Mutations in a minibinder against a bacterial DUF3024 protein

A loop tryptophan, offering its broad indole ring for packing, was the most distinctive residue of the site on this target, a bacterial DUF3024 domain-containing protein. Around it lay other hydrophobic side chains and many acidic ones. The binder was a 94-residue minibinder that met this surface with its first and third helices.

Target sequence: MNQKKATVKRIPPAVRQQADEIVERFNQDVLSARGNARYVARFKGPYLFLDRQDWDNRKPSPICRLEWTGDMIAWEFAIYKYSKNSYDPDEWMFPGYDHFDGTIEGAMNAGLEAYEP

Starting binder: PGPPKSPEEFDRRFRRLAREFQRKALAGTFTREEALRRLRELFPGYSPATDPEYRRLSEKLLAYAEEFARKHRALLAAYLRALGLDPEAVARAR

Here is the predicted structure of the unmutated complex.
């Protein structure tokens, strides 16, 4: 569904680098004191997928997806739904939804409440 | 469009509006007046006075969208000023 939007644009390399820095800073500053959980960024087209490894010996699990719209503070958000095995950009009433503010940091905070490690 | 034809379509229309209002807030164009117009368009025949679930969801959606837009406007202004840009000039160009 999302792949058929007229506004598909790839995330620029500089933005990908900034996103990686934000995710690593969040892992160090917020998550390191809470155990071994850490977010892992994956990029595909206009999408930044935020997966999270909650245990050292487990694969990262999907948490949420961000869609690039041209601004570092105007990302579009979709929470991952395990019941549907898909991202749902129309879901706005999941635990933690009020943490999302258009930023990658807001998305990671929303994901912490929606899916506690 | 006509009234929602099923409970599933009722829910789907609220979800659609939630995404629409968030997009407008991220773009700096959200207003309560337009949001109310969109609610009336997608829910013809519904009223907060006569439809408790519609009242609950529409009030919750509007409150969420208004607070999101308020917070985002402040964040965008601070972000643009940190980049040396005039937030009002950028908003007019969008």
């Amino acid at each position: 569904m999302n792949q058929k939007k007229a506004t598909v644009k790839r995330i620029p390399p500089a933005v990908r680098q900034q996103a990686d820095e934000i995710v690593e800073r969040f892992n160090q500053d917020v998550l390191s004191a809470r155990g071994n959980a850490r977010y892992v960024a994956r990029f595909k087209g206009p999408y930044l997928f935020l997966d999270r490894q909650d245990w050292d010996n487990r694969k990262p699990s999907p948490i949420c997806r961000l869609e690039w719209t041209g601004d570092m503070i105007a990302w579009e958000f979709a929470i991952y739904k395990y019941s549907k095995n898909s991202y749902d950009p129309d879901e706005w009433m999941f635990p933690g939804y009020d943490h999302f503010d258009g930023t990658i940091e807001g998305a990671m905070n929303a994901g912490l409440e929606a899916y506690e490690p | 469009p006509g009234p929602p034809k099923s409970p599933e379509e009722f829910d789907r229309r609220f979800r659609r509006l939630a995404r629409e209002f968030q997009r407008k807030a991220l773009a700096g164009t959200f207003t309560r007046e337009e949001a109310l117009r969109r609610l009336r368009e997608l829910f013809p025949g519904y009223s907060p006075a006569t439809d408790p679930e519609y009242r609950r969801l529409s009030e919750k959606l509007l409150a969420y969208a208004e607070e999101f837009a308020r917070k985002h406007r402040a964040l965008l202004a601070a972000y643009l000023r940190a980049l040396g840009l005039d937030p009002e000039a950028v908003a007019r160009a969008r």

At the start, the target's Trp92 was contacted by the binder's Ala18, Lys60, Leu61 and Tyr64. On helix 1, Arg15, Arg19 and Arg23 paired with the target's Asp88, Asp90 and Glu76, while the far end of helix 3 covered the target's Ile73. Each mutant carried one binder mutation, made in the running best and compared with it. All structures and changes in binding were computed, and none was measured.

1. Tyr64Phe left predicted binding essentially unchanged. On helix 3, the tyrosine lay against the target's Trp92 and Tyr97, and phenylalanine kept both contacts, although the binder's Lys60 slipped away from the target's Trp92 and Met93. The ring seemed to serve about as well without its hydroxyl. The starting design remained the running best.

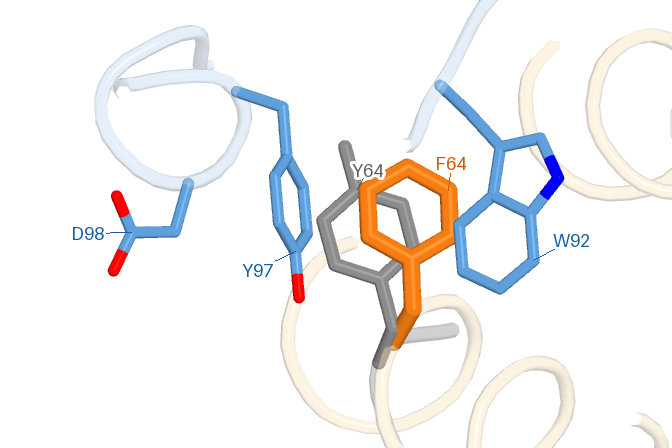
Tyr64Phe beside the target's Trp92, Tyr97 and Asp98, with the old side chain gray, the new one orange and target residues blue. Throughout, dashed lines are the polar contacts of just the one model drawn; only those that persist from model to model count as bonds in the text.

2. Arg19Tyr was predicted to diminish binding greatly. This helix 1 arginine had rested on the target's Pro89 and Asp90 and formed a salt bridge with the aspartate. With tyrosine, the binder could not be placed reliably on the target. A neutral, rigid ring presumably could not stand in for a flexible cation beside this acidic loop, and the mutation was dropped.

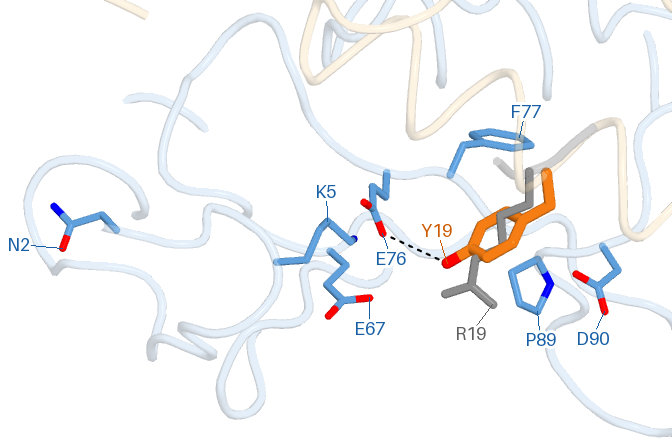
Arg19Tyr with nearby target residues, including Glu76, Phe77, Pro89 and Asp90.

3. Arg19Ile was computed to be strongly unfavorable too. Again no trustworthy complex emerged. Isoleucine offered hydrocarbon surface, but neither the reach nor the charge to pair with the target's Asp90. The poor showing of both an aromatic and an aliphatic replacement suggested that the salt bridge mattered, and Arg19 stayed.

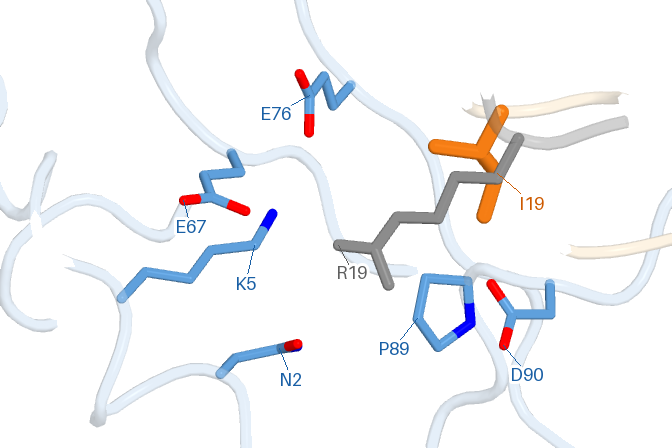
Arg19Ile laid onto the earlier design's pose, near the target's Glu76, Pro89 and Asp90.

4. Gln22Arg was predicted to boost binding. From helix 1, glutamine had only grazed the target's Phe77 and Phe100. Arginine packed against Phe100 and donated a hydrogen bond to the backbone of the target's Pro89. The longer side chain probably spanned a gap that glutamine had left open, bringing its guanidinium to a carbonyl oxygen. This mutant became the running best.

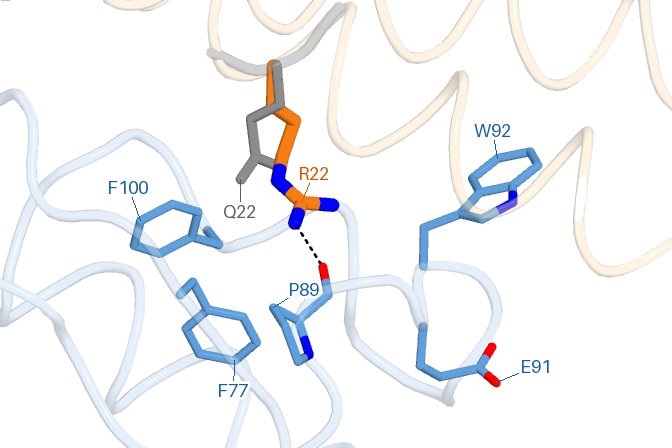
Gln22Arg among the target's Phe77, Pro89, Glu91, Trp92 and Phe100.

5. With Tyr79Arg, predicted binding was improved. The tyrosine, toward the end of helix 3, had leaned on the target's Ile73. Arginine preserved that contact and added a salt bridge to the target's Asp71, while the binder's Leu75 picked up contact with the target's Asp101. Arginine apparently suited a spot where a hydrophobe sat beside an acid, offering methylenes to one and charge to the other. It was carried forward with Arg22.

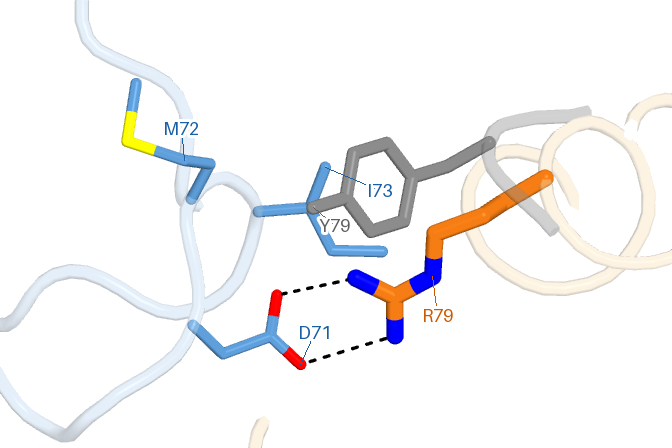
Tyr79Arg next to the target's Asp71, Met72 and Ile73.

6. Arg15Met sharply reduced predicted binding. In the running best, this helix 1 arginine touched the target's Asp90 but also sat close to the target's Lys81 and Lys84, so removing its charge might have relieved repulsion. Instead, the methionine mutant had no dependable binding mode. Attraction to the acidic loop may have outweighed the nearby lysines, and Arg15 was retained.

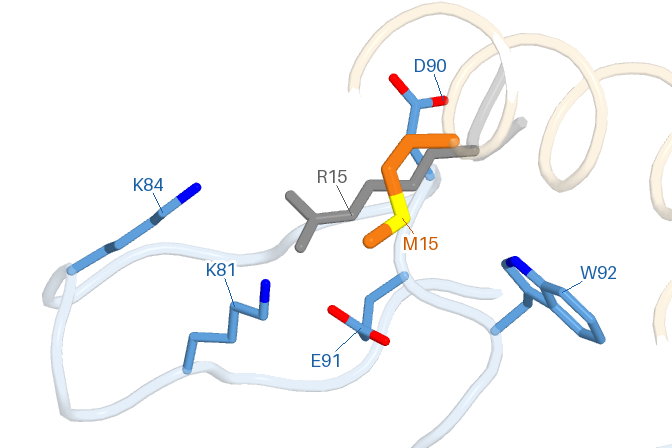
Arg15Met laid onto the earlier design's pose, with the target's Lys81, Lys84, Asp90, Glu91 and Trp92.

7. His72Trp was computed to be highly unfavorable. The helix 3 histidine had both packed against the target's Ile73 and hydrogen-bonded to its backbone. The tryptophan mutant could not be positioned with confidence and was set aside. A close polar fit against the main chain would plausibly tolerate little change in size or shape.

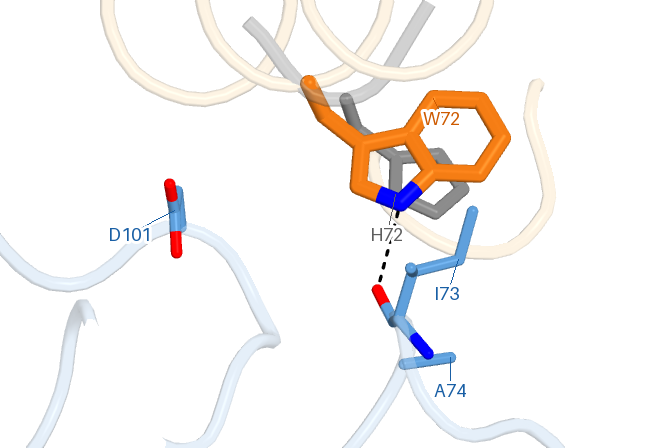
His72Trp alongside the target's Ile73, Ala74 and Asp101.

8. Tyr64Phe, now in the presence of Arg22 and Arg79, made no appreciable difference to predicted binding. Either ring contacted the target's Trp92 and Tyr97. Elsewhere, the binder's Arg22 gained packing with the target's Phe100, and its Leu57 lost touch with the target's Met93. The hydroxyl again looked dispensable, but with nothing gained, the tyrosine stayed.

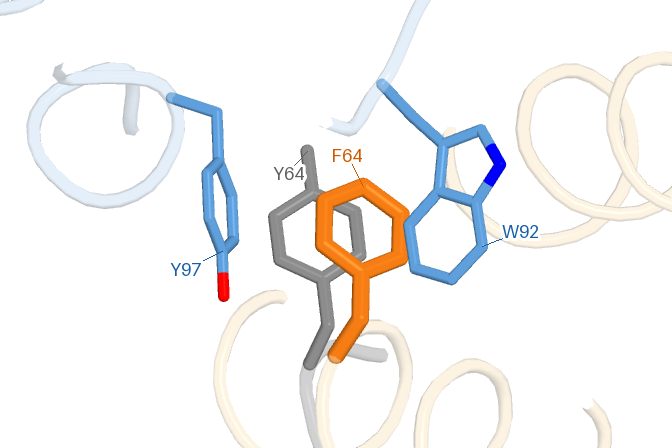
Tyr64Phe against the target's Trp92 and Tyr97.

9. Phe68Val was computed to be roughly neutral. The helix 3 phenylalanine had covered the target's Phe100 and Asp101, whereas valine scarcely reached Phe100. The binder's Arg22 and Leu26 gained contacts with the target's Phe100 and Gly102, respectively, while its Leu57 parted from the target's Met93. Closer packing by helix 1 may have offset the missing ring. The running best stood.

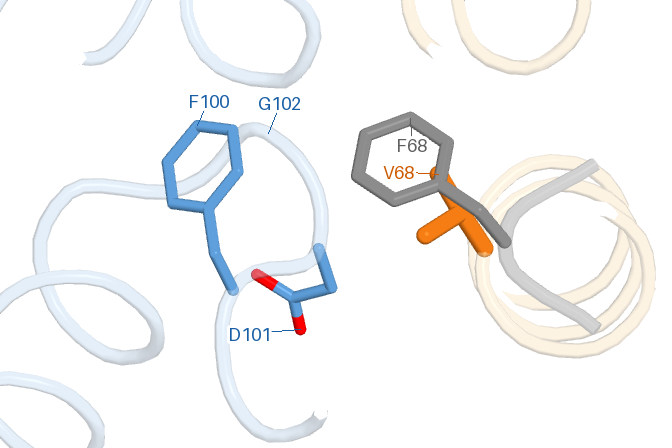
Phe68Val facing the target's Phe100, Asp101 and Gly102.

10. After Asp11Glu, predicted binding was about the same. Neither acid at this helix 1 position made a lasting contact with the target, although the binder's Arg15 newly touched the target's Trp92. An extra methylene outside the interface, with the charge conserved, probably had little to act on, and it was not kept.

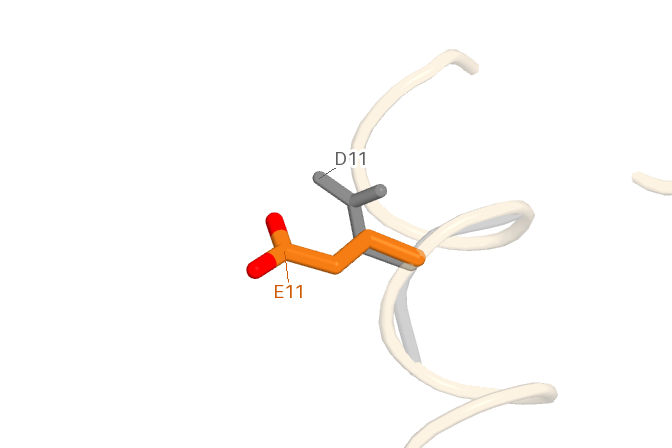
Asp11Glu, with no target residue near enough to be drawn.

11. Leu76Ser had little effect on predicted binding. The helix 3 leucine had packed against the target's Ile73, which serine merely brushed. Since the binder's His72, Leu75 and Arg79 also surrounded that isoleucine, Leu76 was probably a redundant part of the cluster. The running best kept its leucine.

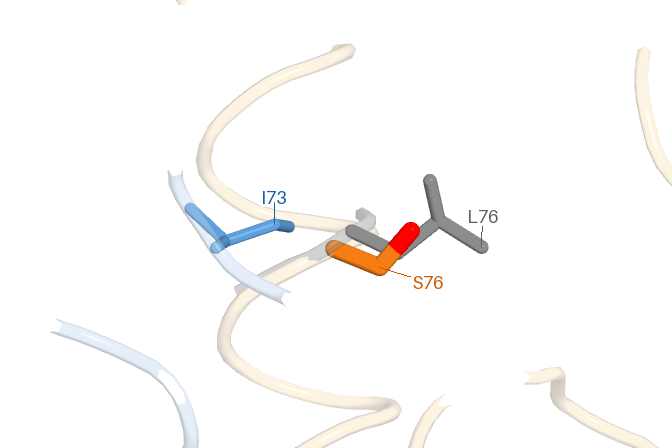
Leu76Ser near the target's Ile73.

12. Lys71Phe was predicted to diminish binding severely. From helix 3, the lysine had donated a hydrogen bond to the backbone of the target's Asp98. The mutant was modelled in a different pose, with the phenylalanine against the target's Tyr82 and Tyr115. Losing a polar anchor and a positive charge likely undermined the original arrangement, and the new aromatic contacts did not make up for it. Lys71 stayed.

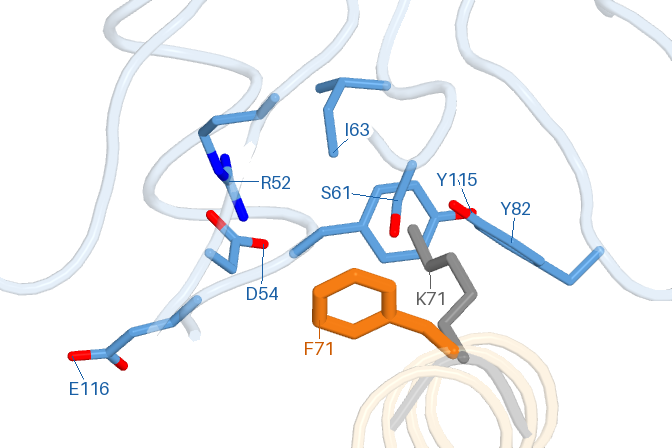
Lys71Phe, with the old binder laid onto the mutant's pose, near target residues including Ile63, Tyr82 and Tyr115.

13. His72Arg reduced predicted binding. Arginine formed a salt bridge with the target's Asp71, and the binder's Arg22 gained contact with the target's Phe100, but histidine's packing and backbone hydrogen bond at the target's Ile73 were gone. The new ion pair may have added little because the binder's Arg79 already engaged that aspartate. As with tryptophan, a larger residue seemed unable to reproduce the fit of histidine, which was retained.

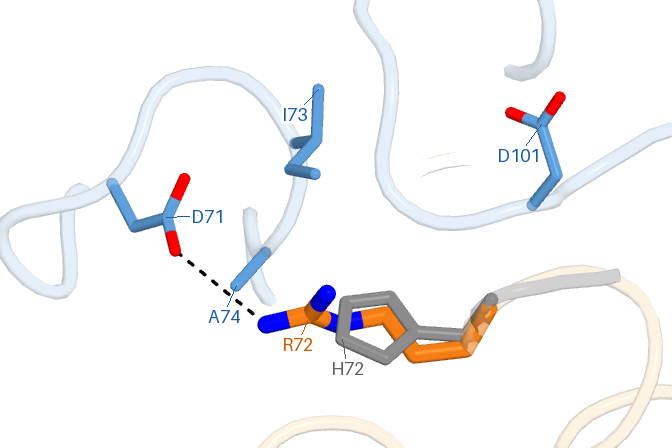
His72Arg with the target's Asp71, Ile73, Ala74 and Asp101.

14. Phe68Asp was computed to be very unfavorable. Where phenylalanine had lain on the target's Phe100 and Asp101, aspartate gave no reliable complex and was discarded. Valine had been tolerated, so small size alone was an unlikely cause. More probably, a carboxylate was costly to bury beside an aromatic ring and another acid.

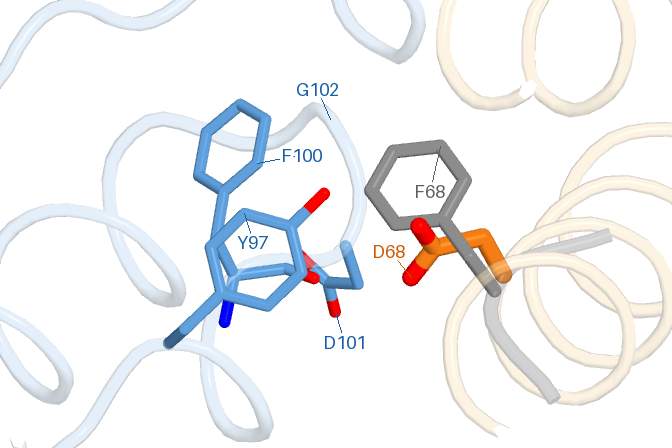
Phe68Asp amid the target's Tyr97, Phe100, Asp101 and Gly102.

15. Arg56Phe left predicted binding much as it was. Neither side chain engaged the target consistently from this part of helix 3, and the only gain was packing between the binder's Arg22 and the target's Phe100. Even a drastic change of chemistry apparently mattered little without a partner in reach. The mutation was not carried forward.

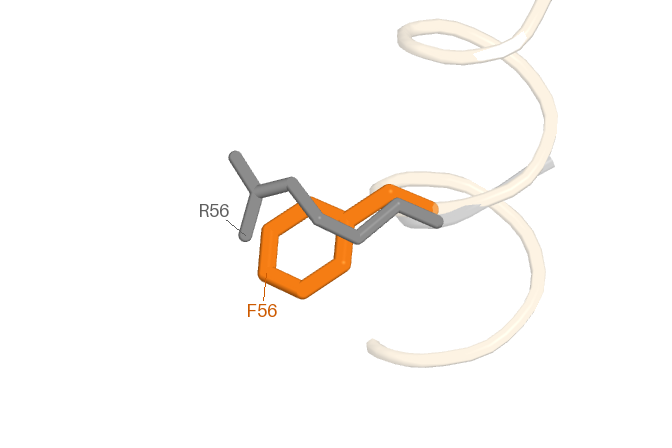
Arg56Phe, with no target residue close enough to show.

16. Phe68Leu was computed to be favorable. Leucine kept the contact with the target's Asp101 but gave up the one with Phe100. Meanwhile, on binder helix 1, Arg22 settled onto the target's Phe100, Leu26 reached the target's Gly102, and Arg15 formed a salt bridge with the target's Asp88. Like valine, leucine may have made room for helix 1, while being long enough to retain packing of its own. This mutant became the running best.

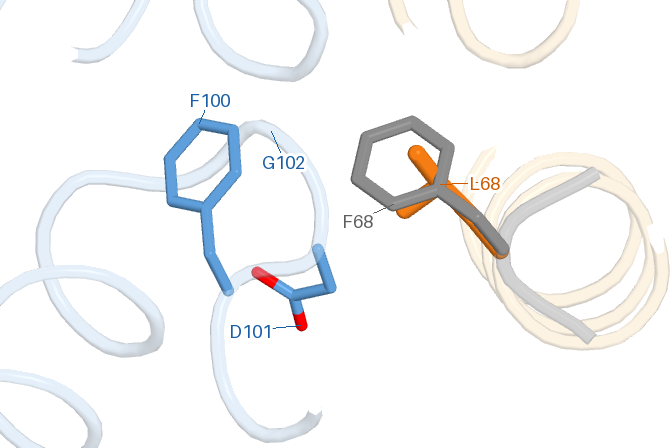
Phe68Leu beside the target's Phe100, Asp101 and Gly102.

17. With Leu57Glu, predicted binding was reduced. The helix 3 leucine had rested on the target's Met93, whereas glutamate found no stable partner. The binder's neighboring Lys60 also lost its packing against the target's Trp92 and Tyr97. A charge at this hydrophobic edge seemed to loosen the surrounding patch, and the leucine was kept.

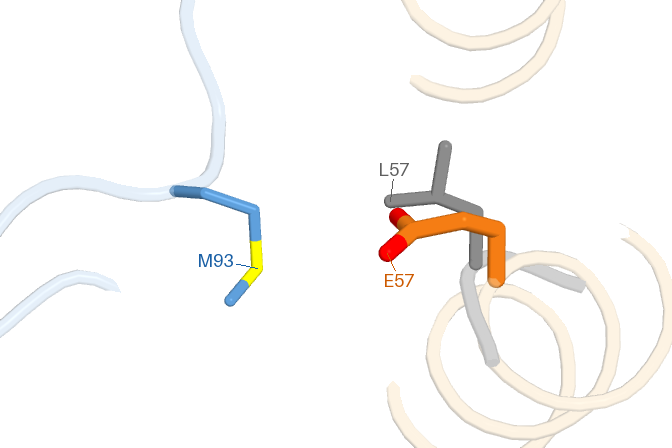
Leu57Glu next to the target's Met93.

18. Arg79Glu was predicted to diminish binding. The salt bridge to the target's Asp71 gave way to two negative charges in close proximity, and packing against the target's Ile73 disappeared. Farther off, the binder's Arg15 lost its pairing with the target's Asp88. The reversal supported the inference that arginine's advantage over tyrosine was partly electrostatic, and Arg79 stayed.

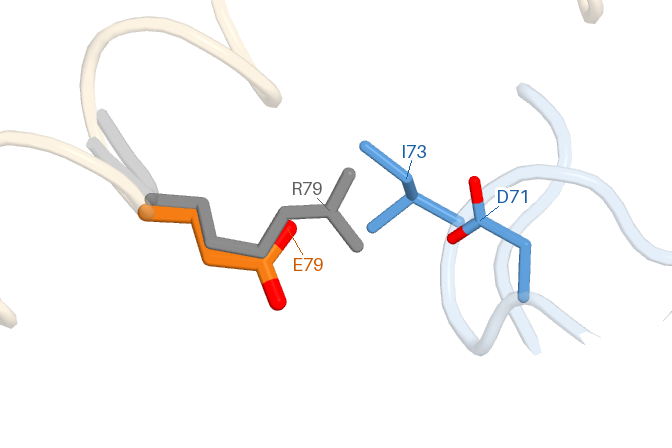
Arg79Glu opposite the target's Asp71 and Ile73.

The best design overall was mutant 16, which combined Gln22Arg, Tyr79Arg and Phe68Leu. Its predicted binding was far better than that of the start, and its interface was modelled with confidence.

Final binder: PGPPKSPEEFDRRFRRLAREFRRKALAGTFTREEALRRLRELFPGYSPATDPEYRRLSEKLLAYAEELARKHRALLAARLRALGLDPEAVARAR

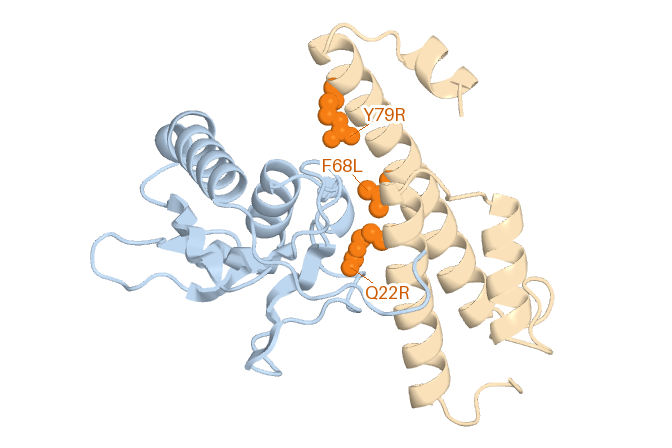
The whole final complex, with the target pale blue, the binder pale orange and the side chains from Gln22Arg, Phe68Leu and Tyr79Arg as orange spheres.

The predictions favored a binder that met this target's acidic loops with long cations. Arg15, Arg19 and Arg79 paired with the target's Asp88 and Glu91, Asp90, and Asp71, respectively. They also favored side chains able to hydrogen-bond to the target's backbone: Arg22 reached its Phe77 and Pro89, and Lys71 its Asp98. Against the target's Ile73, the compact His72 was preferred, although its backbone hydrogen bond was absent from the final model.

Among the binder's nonpolar contacts, the predictions favored leucine at 57 and a medium-sized aliphatic residue at 68, and accepted either tyrosine or phenylalanine at 64 beside the target's Trp92. The binder's Ala18, Arg23, Leu26, Lys60, Leu61 and Leu75 also lined the interface but were never varied, while the changes at 11, 56 and 76 made little difference. The changes to avoid, by these predictions, were acids at 57, 68 or 79, bulkier residues at 72, and uncharged, hydrophobic replacements for the cations at 15, 19 and 71.